A glutamate on a helix, beside a hydrophobic patch, marks this site on the target, a Streptomyces DNA primase/polymerase bifunctional N-terminal domain-containing protein. The binder is a 113-residue nanobody.

Target sequence: MSPVPLAAARSADGSDWVPHHGTHRVTKVGVWWDIVRVSGELGIAALQALRQRTECPIGPVAADPDGFGGPRLYFFVPPGTADHWDVFGTTALGPAFYVVVPDAACVQPPGPHWAVSPDAGRILTCPRALREAVKAAMRFP

Starting nanobody: DVQLQASGGGSVQAGGSLRLSCVASQNLSSFFLFGWYRQVPGSQRERVALIAGDYTKYAGSVEGRFTISRDNAKNSIYLQMNNLKPEDSAVYYCRAANGDSYWGQGTQVTVSS

Co-folded model of the target and the binder:
């Protein structure tokens, strides 16, 4: 599966969506990327499944260990993914939503942090690869 | 490299208790999620318990009998196993994850009738 092209991950004005000021930023979904939200346990298993796929680079993954109802992982995927996402037990977030984007320096608990940090190219995870990884993780959590 | 050392297994009669320990080579605060898993030869490894922040979750077969906990000062994760049954016999593995997963070497639990 091919990675999301670099150009699709950037706005026309060149603005960067990763905060660097030591604080997290509430950011509108659907501008730079969509989100697939997964429970923490399933999300870690899905991330492991993605890492075993040598053909697919992994886009950013944010983690929140302290969410209501348990920990969450947030997979950053191409805009438009939420319109066609069909994996029961996961939640795709599109333009109607806002999410907390961790500061670039936050790479471990406590609080929201990067489980997989955005790279310089801002590559996003391919929705097909993520769908297969989540389905595999559901069979063997 | 992250290393996890599991211990505390052994033989016990049904109805007894054991406490498993897992010591991490790094501060526990660098991990998102911890768990205990078990495996009987010829079967898939199954999740027994997990802990993330204040959130815990248990397999239905052990709920009410097992308790996962952690002690950040000792870099340790524990599984208190009470009212043990022969079907609890397995090799128990601890897990820590922070985007990558790390596994302990396993500790054998044997419960006799």

Numbering is sequential along each chain and follows no antibody scheme. Initially, that glutamate, target Glu41, forms a salt bridge with binder Arg47. All structures and outcomes here are model predictions, so experiments could show something different. Each round modifies the current lead, the best design so far.

## Round 1

If the binder carried Phe32Tyr, would its predicted binding strengthen?

Result: No, it would be expected to weaken sharply. In CDR1, Phe32 nestles among target residues including Ile44, Ala63, Pro71 and Leu73. With tyrosine, no reliable complex emerges, perhaps because this greasy pocket poorly accommodates a hydroxyl.

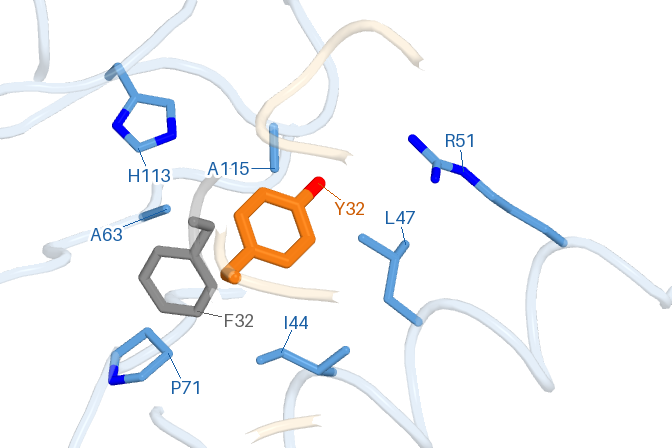
Phe32Tyr, with the old side chain gray, the new one orange, and target residues including Ile44, Ala63 and Pro71 blue. In every panel, a dashed line is a polar contact in that particular model; some don't hold up in repeat predictions, and the text doesn't count them.

## Round 2

What happens to modelled affinity when Tyr55Thr is introduced?

Result: Predicted affinity falls steeply. The CDR2 tyrosine lies against the target's Gly69, Gly70 and Pro71, and the threonine variant cannot be placed confidently. This version of CDR2 seems to depend on the ring's packing.

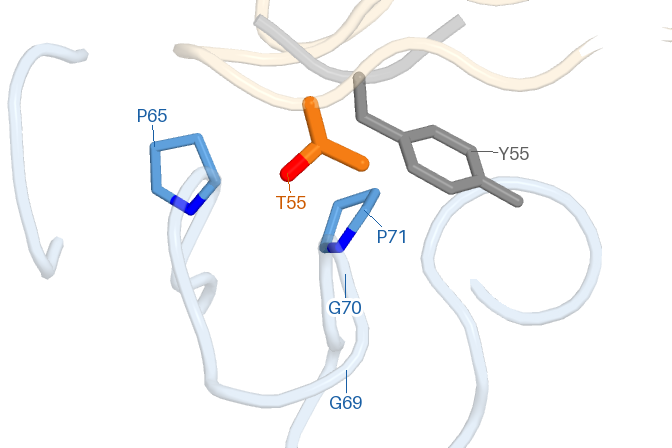
Tyr55Thr beside target Pro65, Gly69, Gly70 and Pro71.

## Round 3

What happens to computed binding in the Gly99Trp variant?

Result: It is predicted to stay put, so glycine remains. In CDR3, Gly99 hydrogen-bonds through its backbone to target Arg51. Tryptophan keeps that bond, adds another to target Gln48 and covers hydrophobic target residues including Ile44, Leu47 and Leu73. The contacts do not explain why this brings no gain.

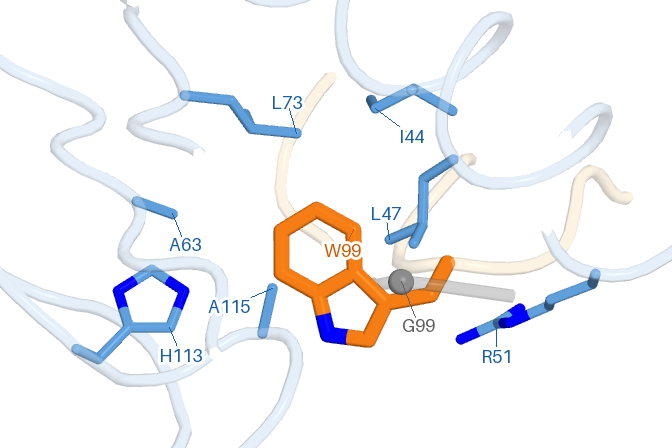
Gly99Trp with target Ile44, Leu47, Arg51 and Leu73.

## Round 4

Before Phe32Ser goes on the order sheet, is it expected to hurt binding?

Result: Yes, predicted binding suffers badly. No dependable pose is found. Small, polar serine probably leaves empty the target pocket that the CDR1 phenylalanine fills.

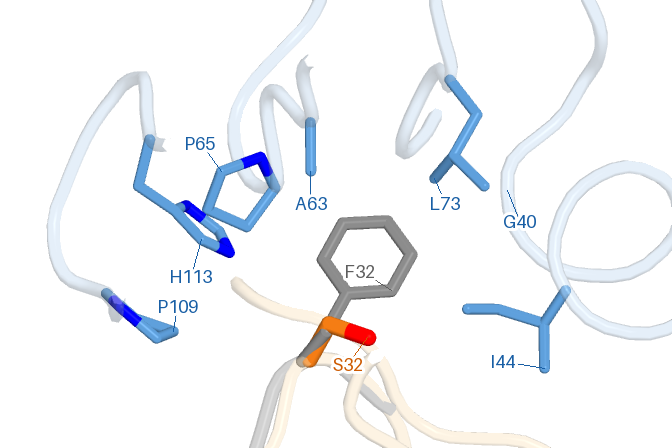
Phe32Ser laid onto the earlier design's pose, near target Ile44, Ala63 and Leu73.

## Round 5

Where does Phe31Ser/Leu33His land relative to the current lead?

Result: Far below it in predicted binding. In CDR1, Phe31 only grazes target Pro109, while Leu33 rests against target Glu41. Both hydrophobic side chains become polar, and without a trustworthy pose neither replacement can be singled out.

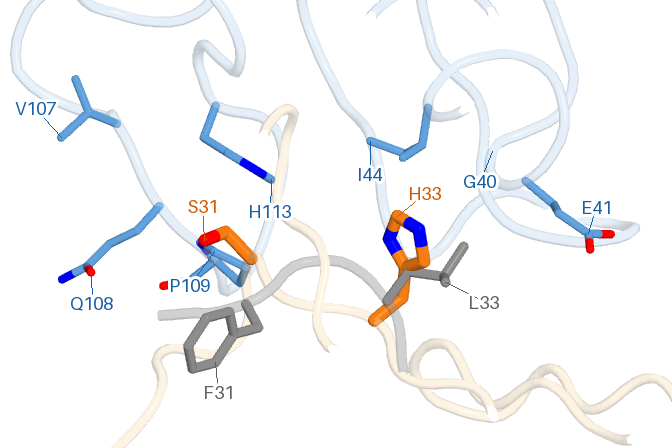
Phe31Ser/Leu33His laid onto the earlier design's pose, near target Glu41, Ile44 and Pro109.

## Round 6

If the binder carried Ser29Thr/Tyr55Ser, would modelled binding strengthen?

Result: No, it would be expected to weaken. CDR1's Ser29 merely brushes target Gln108 and Pro109, whereas binder Tyr55 covers the target loop around Gly70. The variant's placement is uncertain. Round 2 suggests the lost ring is responsible, though this pair cannot prove it.

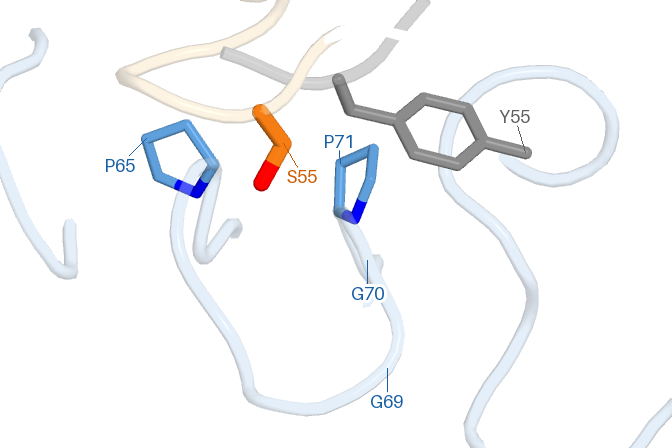
Tyr55Ser beside target Gly69, Gly70 and Pro71.

## Round 7

What happens to computed affinity when Gly53Tyr/Gly99Asp is introduced?

Result: Predicted affinity drops sharply. CDR2's Gly53 lightly touches target Asp66, and binder Gly99 bonds to target Arg51. Aspartate might seem a natural partner for that arginine, yet no convincing complex forms. Losing either glycine could cause crowding or backbone strain.

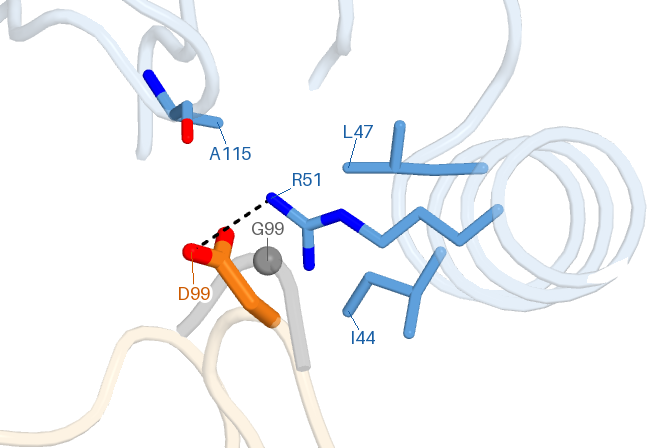
Gly99Asp near target Ile44, Leu47 and Arg51.

## Round 8

What happens to modelled binding in the Leu33Met/Asp54Ser variant?

Result: It is predicted to go up, and this becomes the current lead. In CDR1, methionine extends leucine's contact with target Glu41 to Gly40 and Ile44. In CDR2, Asp54 has no steady partner, but Ser54 makes a backbone hydrogen bond to target Asp66. Broader packing and less charge repulsion may both contribute, although binder Gln44 and Leu50 lose contacts.

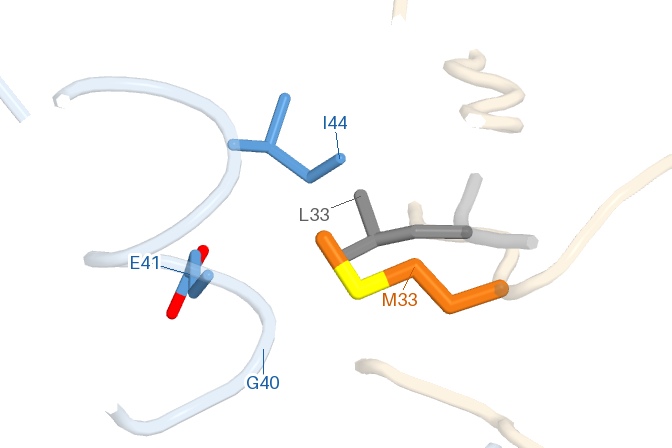
Leu33Met with target Gly40, Glu41 and Ile44.

## Round 9

Before ordering Ala52Ser, should we expect it to hurt binding?

Result: No, it is predicted to help, and it is carried forward. This CDR2 serine preserves alanine's contact with target Pro71 and adds a hydrogen bond to the backbone of target Pro65. The hydroxyl plausibly secures the loop while adding little bulk.

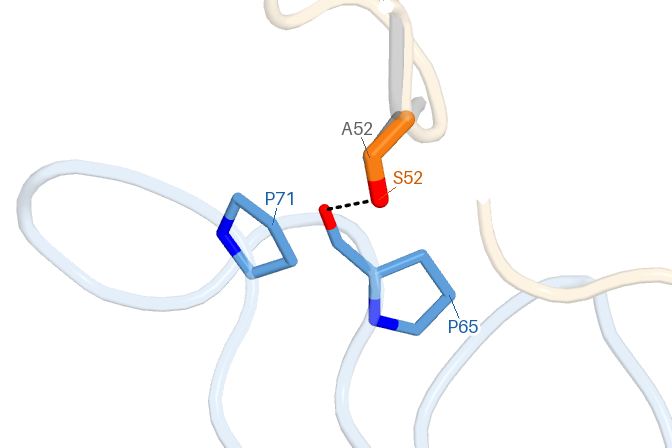
Ala52Ser with target Pro65 and Pro71.

## Round 10

Where does Met33His/Gly99Glu land relative to the current lead?

Result: Far below it in computed binding. Binder Met33 lies against target Gly40 and Glu41, and binder Gly99 bonds to target Arg51, but the variant has no reliable pose. Histidine at 33 and an acid at 99 each echo an earlier loss, though neither is tested alone.

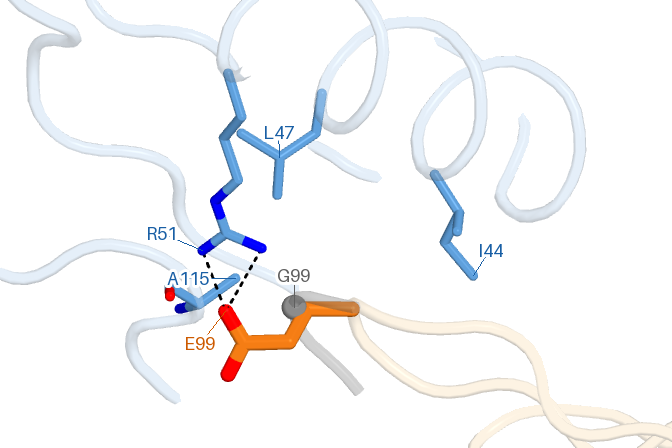
Gly99Glu near target Ile44, Leu47 and Arg51.

## Round 11

If the binder carried Asp100Tyr, would predicted binding strengthen?

Result: Yes, it would be expected to, and tyrosine joins the current lead. This CDR3 position trades a salt bridge with target Arg51 for packing against it. Aromatic rings pair well with arginine and cost less to strip of water than carboxylates, which may explain the gain.

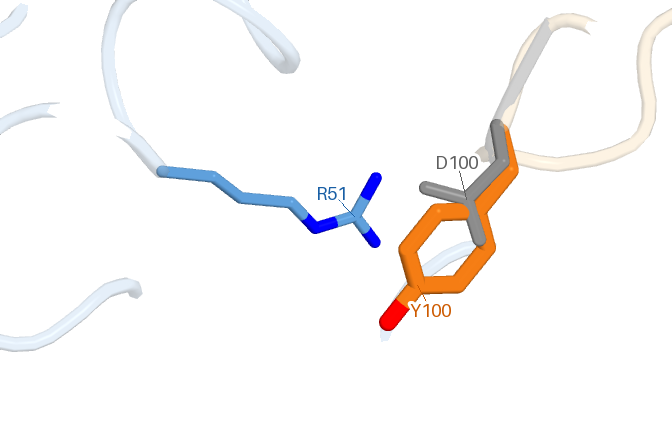
Asp100Tyr beside target Arg51.

## Round 12

What happens to modelled affinity when Leu50Arg/Tyr100Pro is introduced?

Result: Predicted affinity falls a long way. In the current lead, CDR2's Leu50 touches target Glu41, and binder Tyr100 leans on target Arg51. The variant cannot be positioned with confidence. Arginine may fit poorly despite the nearby acid, while proline removes the aromatic ring and may distort CDR3.

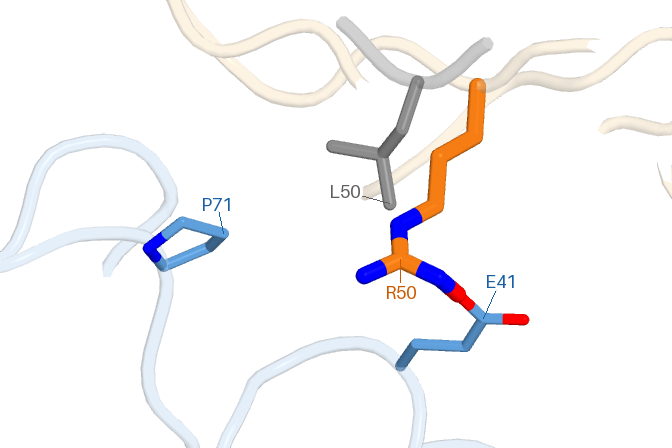
Leu50Arg near target Glu41 and Pro71.

## Round 13

What happens to computed binding in the Tyr55Thr/Ser101Gly variant?

Result: It is predicted to rise, and both replacements are kept. Binder Thr55 gives up tyrosine's loop packing for backbone and side-chain hydrogen bonds to target Asp66. Binder Met33 now reaches target Pro71, and binder Lys57 bonds to the backbone of target Gly69. CDR3's position 101 only skims target Ile44 and Gln48, before and after.

Why the contrast with round 2? Binder Ser52 and Ser54 may now position CDR2 so that threonine can reach the aspartate, although Gly101 or the other intervening replacements could also contribute.

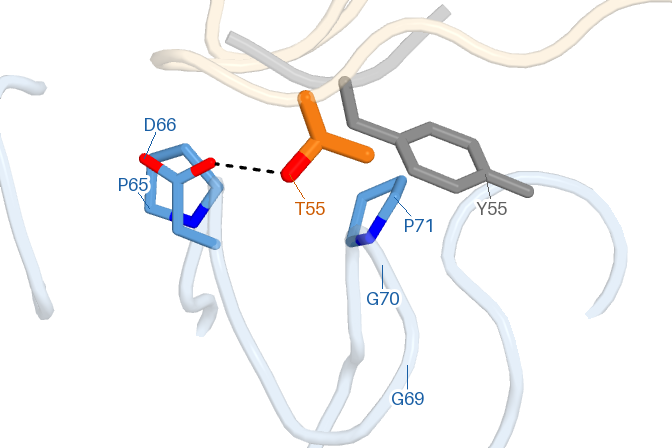
Tyr55Thr with target Asp66, Gly69 and Pro71.

## Round 14

Before Ser54Asp goes on the order sheet, is it expected to hurt binding?

Result: Yes, predicted binding suffers greatly. The CDR2 backbone still bonds to target Asp66, but serine's side-chain hydrogen bond gives way to a negative charge beside that acid. Repulsion is the likely cause, which supports a role for Ser54 in round 8.

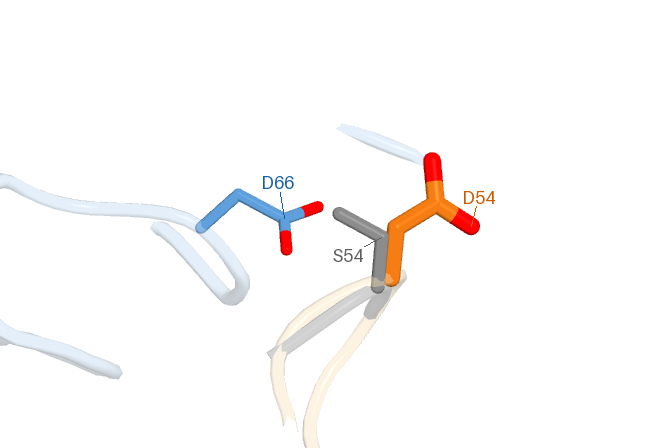
Ser54Asp beside target Asp66.

## Round 15

Where does Gly99Ser land relative to the current lead?

Result: On par in predicted binding, so glycine stays. Serine retains the CDR3 backbone bond to target Arg51, adds a side-chain bond to it and touches target Ala115. As with tryptophan, extra contacts here bring no clear benefit.

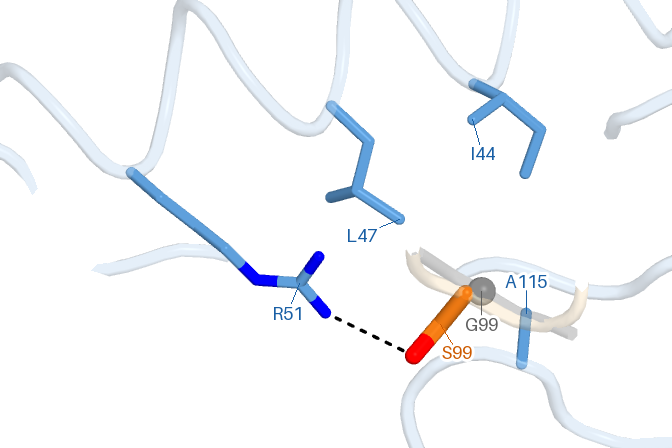
Gly99Ser with target Arg51 and Ala115.

## Round 16

If the binder carried Ser29Asn/Gly99Ser, would modelled binding strengthen?

Result: No, it would be expected to stay about the same, and neither replacement is kept. CDR1's Asn29 remains peripheral, grazing target Gln108 as well as Pro109. Binder Ser99 repeats its round 15 contacts, while binder Ala97 loses touch with target Ile44.

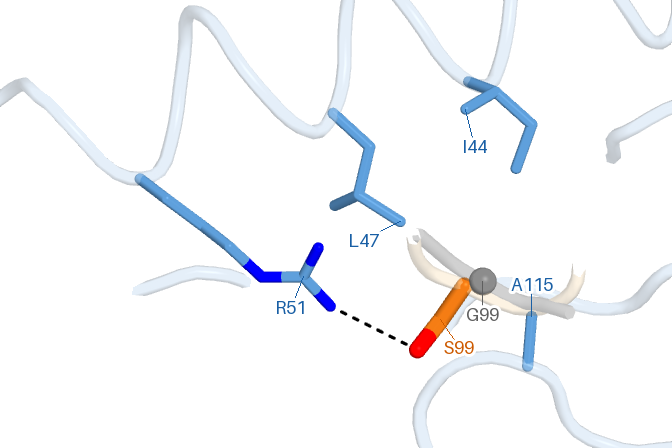
Gly99Ser near target Ile44, Leu47, Arg51 and Ala115.

## Round 17

What happens to computed affinity when Phe32Trp/Tyr100Asp is introduced?

Result: Predicted affinity falls, so the current lead stands. Binder Trp32 occupies the pocket but loses target Ile44 and gains Pro109. Binder Asp100 swaps packing on target Arg51 for the old salt bridge. Undoing round 11 could explain the loss, leaving tryptophan's own effect unresolved.

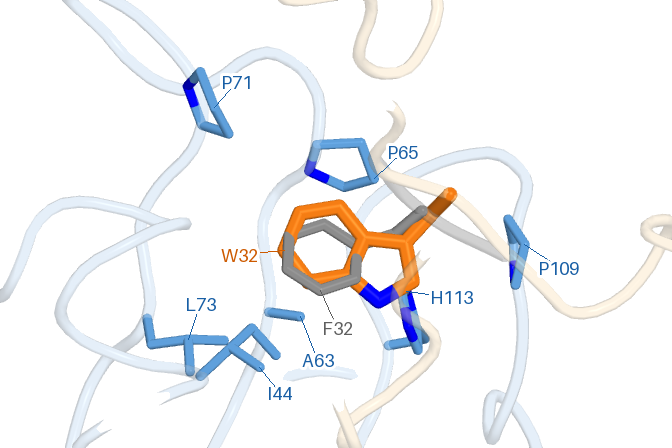
Phe32Trp among target Ile44, Pro71, Leu73 and Pro109.

## What the predictions favor

The best design comes from round 13, carries Leu33Met/Ala52Ser/Asp54Ser/Tyr55Thr/Asp100Tyr/Ser101Gly, and is predicted to be far better than the start, with a confidently modelled interface.

Final nanobody: DVQLQASGGGSVQAGGSLRLSCVASQNLSSFFMFGWYRQVPGSQRERVALISGSTTKYAGSVEGRFTISRDNAKNSIYLQMNNLKPEDSAVYYCRAANGYGYWGQGTQVTVSS

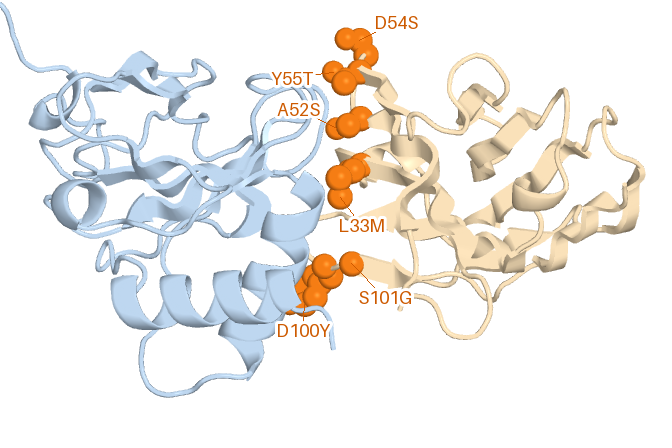
The final complex, with the target pale blue, the binder pale orange and side chains that differ from the start as orange spheres.

The predictions favor phenylalanine at binder position 32, filling the target's hydrophobic pocket, with methionine beside it at 33. Target Glu41 is met by binder Tyr37, Arg47 and Leu50. In CDR2, small hydroxyl-bearing residues are favored together: Ser52 bonds to the backbone of target Pro65, while Ser54 and Thr55 engage target Asp66. At target Arg51, binder Tyr100 is preferred over aspartate, and glycine suffices at 99.

They argue against tyrosine or serine at binder position 32, aspartate at 54, and shrinking Tyr55 in the otherwise unchanged starting design. Histidine at 33, arginine at 50, tyrosine at 53, acids at 99 and proline at 100 also deserve caution, though each appears only in paired replacements.